The target is DrrA, the daunorubicin/doxorubicin resistance ATP-binding protein from Bacillota. Its binding site here is a set of largely hydrophobic strands, bordered by helices and charged loops.

Target sequence: MKKFKIPTKKTIGTFSKGMKMKLSIICAMAHRPKLLILDEATTGLDPVVRDEVLDLFLEFIQDEDCSIFFSSHITSDIQKIADYVILIHRGKIIFEEQKDNLVYNYGVAKCGKEKFAQLSSDDYIIHRTTNMSVECLVHDKEAFKRKYKNIIVDNATLEDIMLFYVKGGTSCED

Starting minibinder, 74 residues: QRSAEEDLQLVIGPNLPKNLDKLDGEVVMLVRDDQDPAIAQARLEQAKLFLRSKGVDADALNIRILTADDALRQ

Predicted starting complex, target first:
Amino acid sequence: MKKFKIPTKKTIGTFSKGMKMKLSIICAMAHRPKLLILDEATTGLDPVVRDEVLDLFLEFIQDEDCSIFFSSHITSDIQKIADYVILIHRGKIIFEEQKDNLVYNYGVAKCGKEKFAQLSSDDYIIHRTTNMSVECLVHDKEAFKRKYKNIIVDNATLEDIMLFYVKGGTSCED
Amino acid sequence: QRSAEEDLQLVIGPNLPKNLDKLDGEVVMLVRDDQDPAIAQARLEQAKLFLRSKGVDADALNIRILTADDALRQ
């Protein structure tokens, strides 16, 4: 007889790192842990697998007694599933905040160096200097606009906010 | 290298803030297969730092660290 059985494509033994990670997450969730901690679990995954993993996270937390603690440097992933954002740097909690507060209330004020010199340092959290301008992270963009009517204030993205805290520092401008 | 180990960005998904006093079951940390175990432990300790800051007795938690391969074997 032709022992030509259709060879299994060895998809079993040839799972990509991404498919292996996805399956391992499914297996871990099947045990119904109270908290699933995922350290950079989406890093290096192609976009399709990464999106499927995030959908698994959303499915898991439909059980209100189950929680996820997900670390990532990919801000779009954080925006999709987070309700609360924490930054830890060098063993210290740098900030923690509700995502909606970051999205709706924080702003980036942009002005020239002459106008920056007129700002009270109490009106911004962190500043950074670019080429010929200064950018200031503010925690209440509407209050800032009311005080400084001739300064452009944009909405702050989550990426903006994280970059200010990581690169700006609280006591120096490095 | 060192900055990745010390530069942990953490995200809390839905449910964790309201479940902080309900972590009486298994806690699982899933890490990449190529992760250095010492670095994985350091990252876990940073997560425990956050939990302690919210009043959780992180040392009393039933925590398991699994690689992807470990999880597939179970």

All structures and outcomes here are computed, and none has been confirmed by experiment. Each variant makes replacements in the reference, the best binder so far, which is initially the starting design.

Binder I12 touches target Y84 and I86, G13 pairs with the backbone of target I68, and M29 rests on target I37. Is the I12V+G13S+M29A variant expected to bind worse?

Prediction: No, about equally. V12 still reaches target I86, S13 keeps the backbone pairing, and A29 still meets I37. These preserved contacts may explain the tolerance. The reference stays, as it does after any tie or loss.

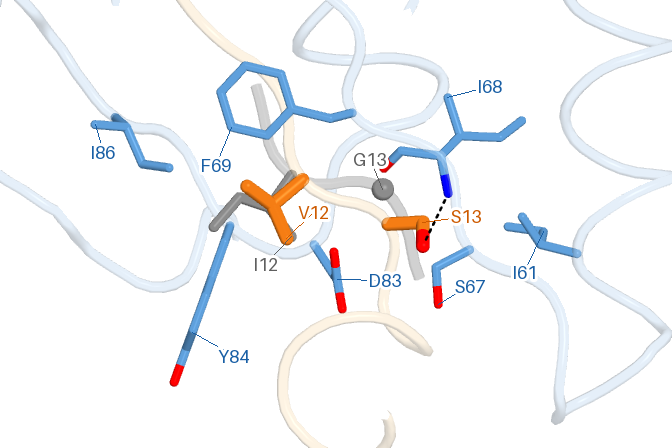
I12V and G13S near target I68, Y84 and I86, with old side chains gray, new ones orange and target residues blue. The close-ups each come from a single predicted structure, whose polar contacts are dashed; the discussion ignores those that don't recur across predictions.

Binder L10 lies against target F69, I86 and I88, and L72 against target K20, L23 and S24. Does L10K+L72V hurt modelled binding?

Prediction: No, binding is essentially unchanged. V72 keeps similar packing, but K10 only grazes target S71 and S72. The contacts do not explain why losing the leucine's packing costs so little.

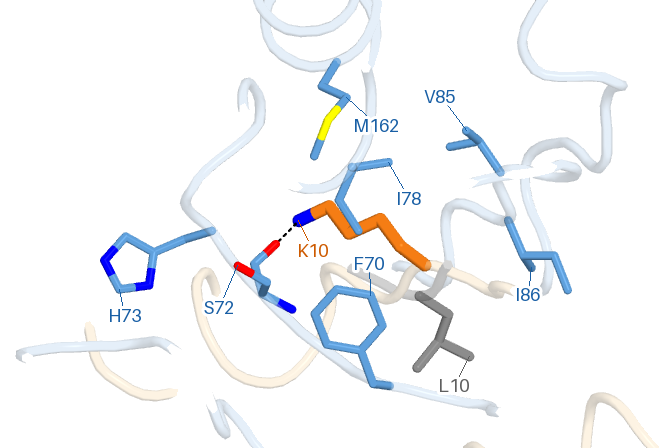
L10K beside target F70, S72 and I86.

Binder I12 pairs with the backbone of target D83 and Y84, while V27 touches target L35 and I37. True or false: I12V+V27P would boost predicted affinity.

Prediction: False; affinity stays level. V12 now meets target A82, and P27 retains L35. The remaining hydrophobic contact is apparently enough.

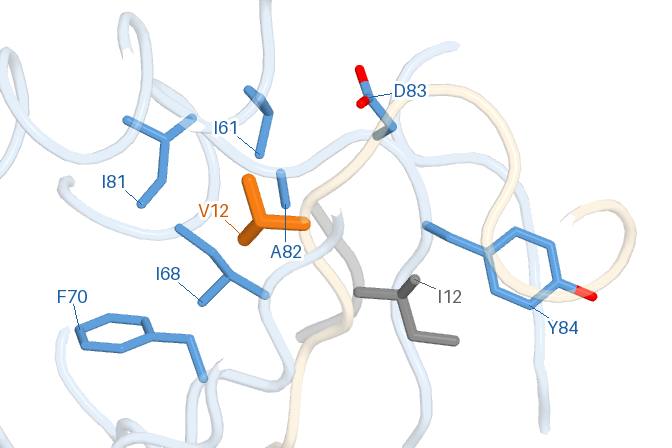
I12V near target A82, D83 and Y84.

Binder G13 bonds to the backbone of target I68, R43 forms a salt bridge with target D39, and F50 covers target F69 and I86. Is G13K+R43N+F50Y expected to bind worse?

Prediction: No, about equally. The binder shifts, and K13 hydrogen-bonds to the backbone of target I61 and D63. N43 bonds to target D39, while Y50 keeps the ring's packing and adds a bond to target E96. Gains may offset lost backbone pairing.

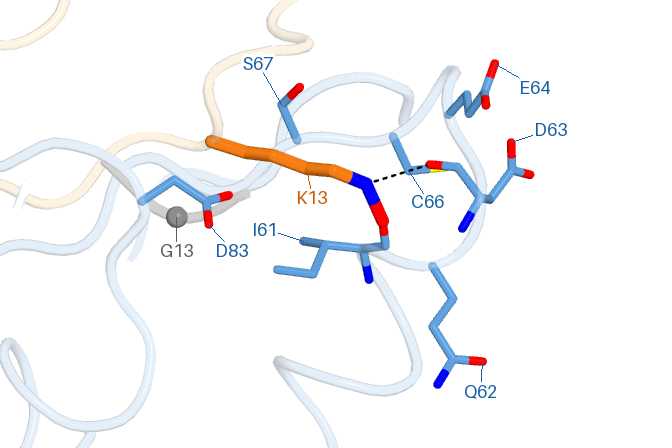
G13K beside target I61, D63 and S67.

Binder N19 hydrogen-bonds to target S67 and the E64 backbone, L51 grazes target L35, and L72 touches target K20, L23 and S24. Does N19R+L51N+L72Q hurt computed binding?

Prediction: Yes, it hurts badly. R19 gains a salt bridge with target D65 but loses the asparagine's hydrogen bonds, and Q72 meets target I12 and L23. The lost bonds or the exchange of two leucines for polar residues could be responsible.

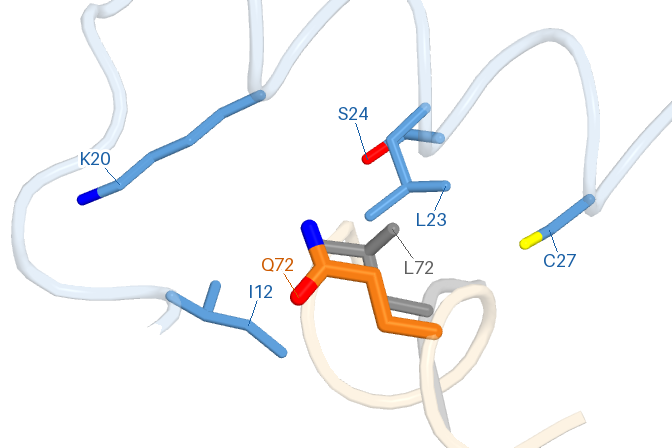
L72Q near target I12, K20, L23 and S24.

Binder D34 forms a salt bridge with target K17, and F50 sits on target F69 and I86. True or false: D34Y+F50N would raise predicted affinity.

Prediction: False; affinity falls sharply. Y34 trades the salt bridge for a hydrogen bond to target D39. N50 keeps the same neighbours, but a small amide probably covers them less well than an aromatic ring. Either replacement could account for the loss.

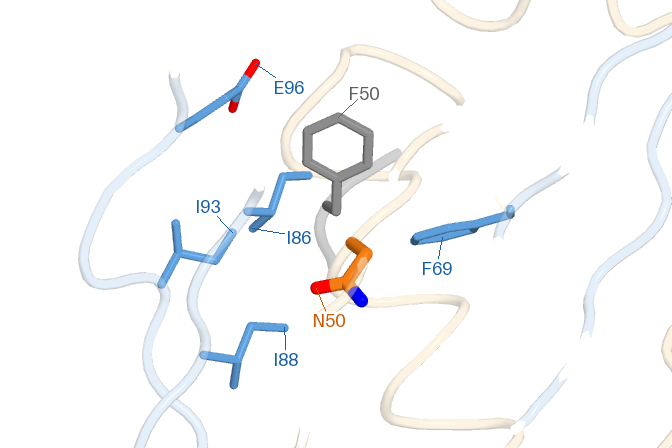
F50N beside target F69, I86 and I88.

Binder V11 nestles against target F70, I78 and A82, and L49 touches target G91. Is the V11L+L49S variant expected to bind worse?

Prediction: No, about equally. L11 keeps its backbone bond to target F70 and reaches I81 instead of I78. S49 has no lasting contact, suggesting that the leucine there contributes little.

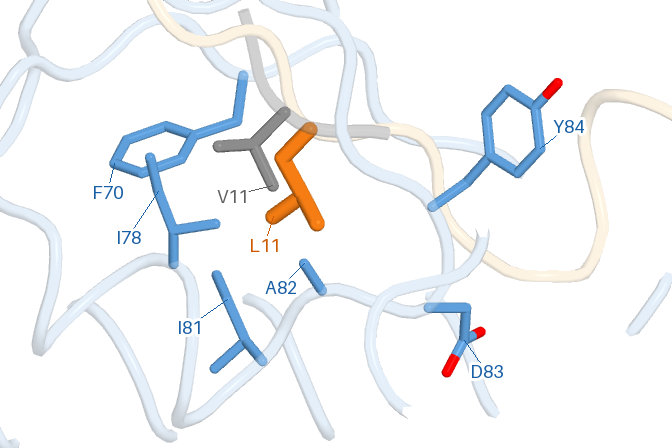
V11L among target F70, I78, I81 and A82.

Binder V11 and I12 pair with the target backbone around F70 and Y84 and touch those residues too. Does V11I+I12V hurt modelled binding?

Prediction: No, binding is essentially unchanged. I11 preserves the valine's contacts, and V12 lies against target F69 and Y84. Both remain branched, hydrophobic residues suited to a strand, which probably makes the exchange easy.

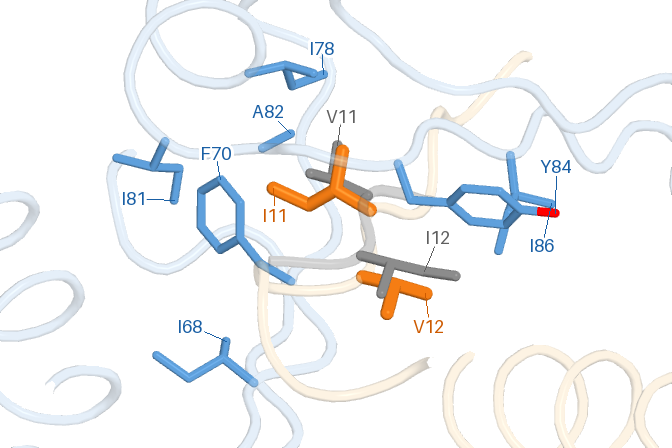
V11I and I12V near target F70, I78 and Y84.

Binder L10 contacts target F69, I86 and I88, while R43 pairs its charge with target D39. True or false: L10M+R43D would boost computed affinity.

Prediction: False; affinity stays level. M10 makes only glancing contacts, and D43 puts a negative charge near target D39 and E40. Both look unfavorable, so the contacts leave this tie unexplained.

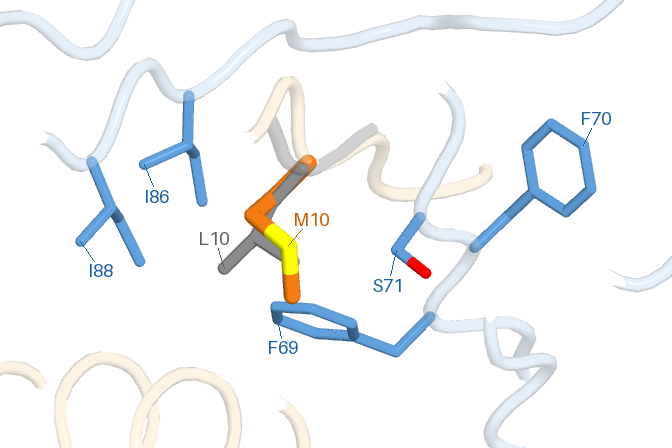
L10M beside target F69, S71 and I86.

Binder D24 brushes target K34, and V27 fits against target L35 and I37. Is D24W+V27W expected to bind worse?

Prediction: Yes, far worse. W24 adds no firm contact, and W27 touches only target L35. Proline at binder position 27 also loses target I37, in a variant that ties, so tryptophan's bulk at either position is a likelier cause than that missing contact.

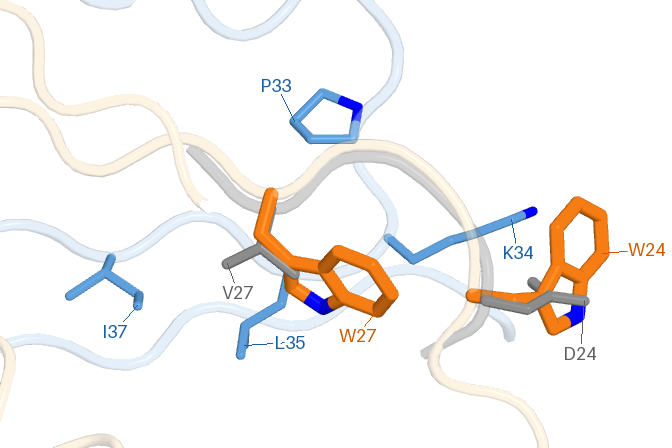
V27W and D24W near target K34, L35 and I37.

Binder D33 lies just within reach of target K20, and L72 rests on target K20, L23 and S24. Does D33P+L72A hurt computed binding?

Prediction: No, it makes little difference. P33 only brushes target M21, and A72 only brushes target I12. The leucine seems dispensable, although new contacts from binder R64 and L66 to target H31 and A28 may compensate.

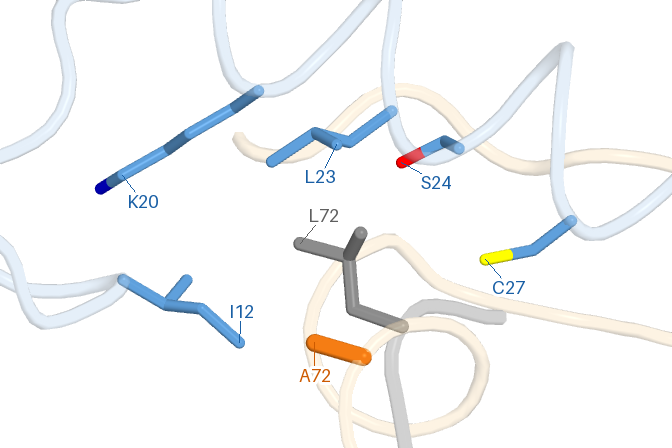
L72A near target I12, L23 and S24.

Binder L16 touches target L35, S67 and F69, while Q74 grazes target H31. True or false: L16S+Q74L would increase predicted affinity.

Prediction: False; affinity holds steady. S16 has no lasting partner, and L74 remains peripheral. The binder settles into a different position, where new contacts, such as its L8 against target L87, may cover the loss.

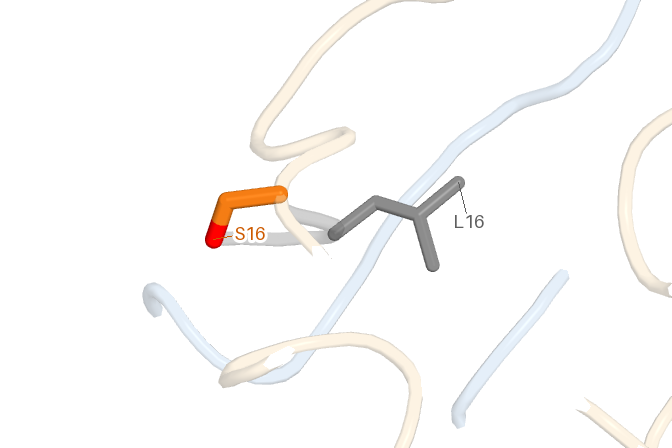
L16S, with the old binder superimposed on the new pose.

Binder L10 and F50 both lean on target F69 and I86, and L10 also pairs with the I86 backbone. Is the L10F+F50Y variant expected to bind worse?

Prediction: No, better, and it becomes the reference. F10 touches the target only lightly, while Y50 keeps its aromatic packing and hydrogen-bonds to target E96. That bond plausibly helps, but F50Y also appears in an earlier tie and cannot take sole credit.

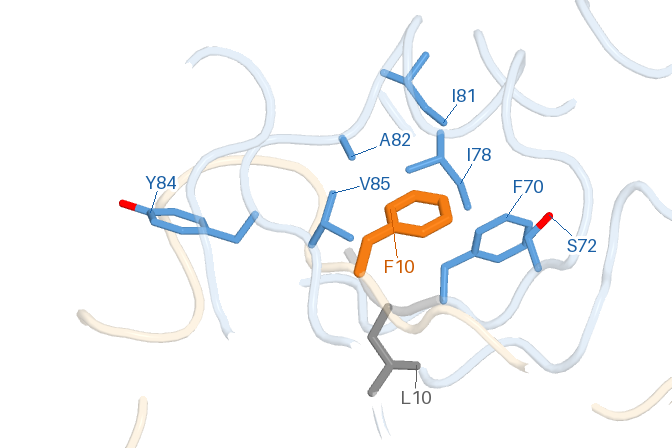
L10F near target F70, Y84 and V85, with the old binder superimposed on the new pose.

In this reference, binder F10, G13 and P14 only skim the target, around Y84. Does F10V+G13Y+P14H hurt modelled binding?

Prediction: No, binding is essentially unchanged. V10 meets target I78, Y13 lies on target Y84 and bonds to E96, and H14 touches target D83. Added contacts do not guarantee a gain, and these do not explain the tie.

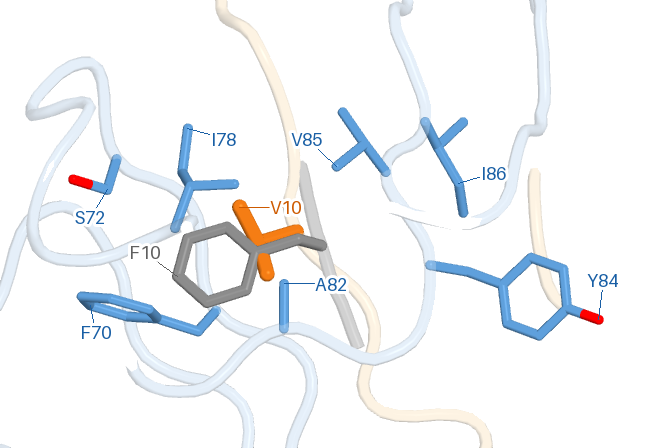
F10V among target F70, I78 and V85.

Binder I12 now only grazes target I68 and D83, and P17 has no regular partner. True or false: I12A+P17R would boost predicted affinity.

Prediction: True, affinity goes up, and both replacements enter the reference. A12 pairs with the backbone of target F70 and tucks against I78, I81 and A82, roughly where binder V11 sits in the starting design. R17 lies on target Y84 and forms a salt bridge with E96. The strand appears to have slid by one residue, and both its fit and the charge pair may contribute.

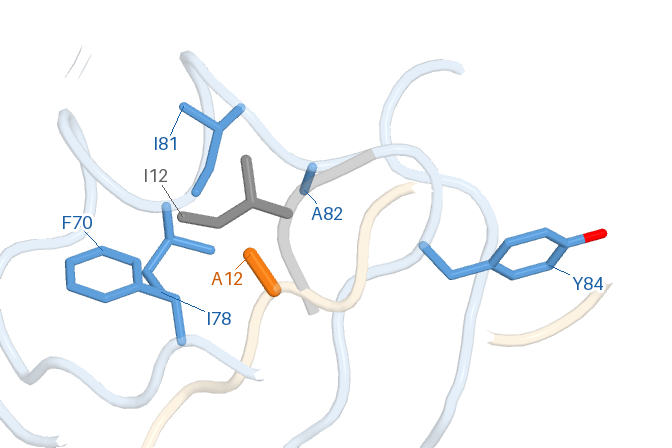
I12A near target F70, I78, I81 and A82, with the old binder superimposed on the new pose.

Binder L8 touches target H89, F10 now sits among target T75, I78, L87, L158 and M162, and G13 makes only faint contacts. Is L8P+F10L+G13I expected to bind worse?

Prediction: No, better, making this the reference. P8 reaches target M162 and V166, and L10 retains target I78, L87 and M162. I13 covers target F69, Y84 and I86 and pairs with the Y84 backbone. Added hydrophobic contact at both ends of the strand probably helps, though no replacement is tested alone.

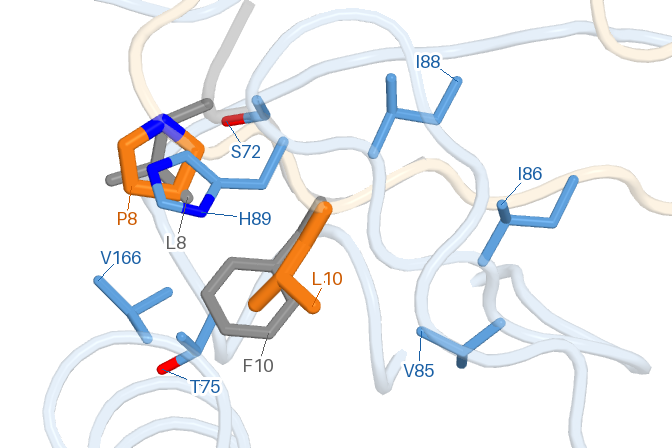
F10L and L8P near target S72, T75, H89 and V166.

Binder L10 contacts target I78, L87 and M162, and K54 forms a salt bridge with target E96. Does L10T+K54Y hurt computed binding?

Prediction: No, it is about the same. T10 loses some packing but keeps target I78 and the backbone bond to S72, while Y54 hydrogen-bonds to target E96. These interactions seem sufficient.

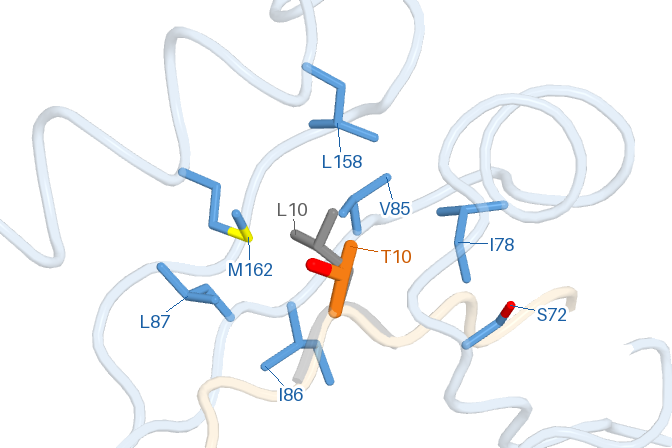
L10T beside target S72, I78, L87 and M162.

Binder E6 brushes target H89 and R90, while N15 hydrogen-bonds with target I61, C66, S67 and D83. True or false: E6V+N15I would raise predicted affinity.

Prediction: False; affinity drops steeply. V6 has no stable contact, and I15 keeps only its backbone bond to target D83. Neighbouring binder P14 also loses its pairing with target I68. Isoleucine cannot replace an amide's hydrogen bonds, so N15I is the likelier cause, although it is not isolated.

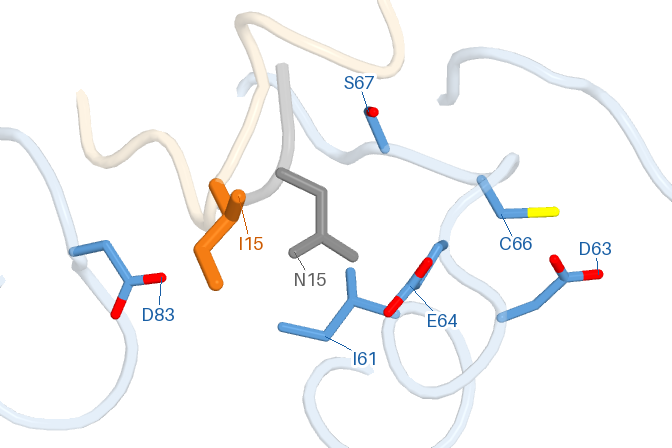
N15I near target I61, C66, S67 and D83.

The best design carries L8P+I12A+G13I+P17R+F50Y, with position 10 back at leucine. Its interface is modelled with confidence, and it is predicted to bind far better than the start.

Final sequence: QRSAEEDPQLVAIPNLRKNLDKLDGEVVMLVRDDQDPAIAQARLEQAKLYLRSKGVDADALNIRILTADDALRQ

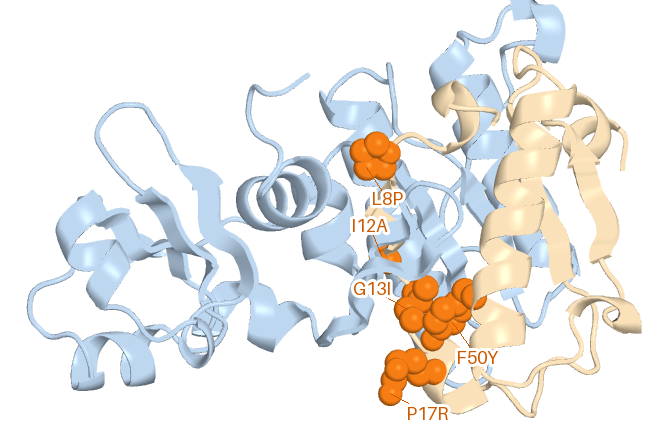
The final complex, with the target pale blue, the binder pale orange and side chains that differ from the start as orange spheres.

The predictions favor a binder that pairs two strands with the target backbone: residues 9–14 along target I68–S72 and Y84–I88, and residues 26–30 along target K34–I37. In the best arrangement, binder P8 and L10 meet target M162, a small A12 fits against target I78 and A82, and a branched I13 covers target F69 and I86. An aromatic residue at binder position 50 shares that patch, with tyrosine also reaching target E96. Binder R17 offers E96 a positive charge, while N15 and N19 supply amides for hydrogen bonds to the target's I61–S67 stretch.

Binder positions 10, 43 and 72 tolerate varied side chains. The large predicted losses all involve combined replacements, but they argue against removing the amides at 15 and 19, putting tryptophans at 24 and 27, or giving up the aromatic ring at 50 together with the acid at 34.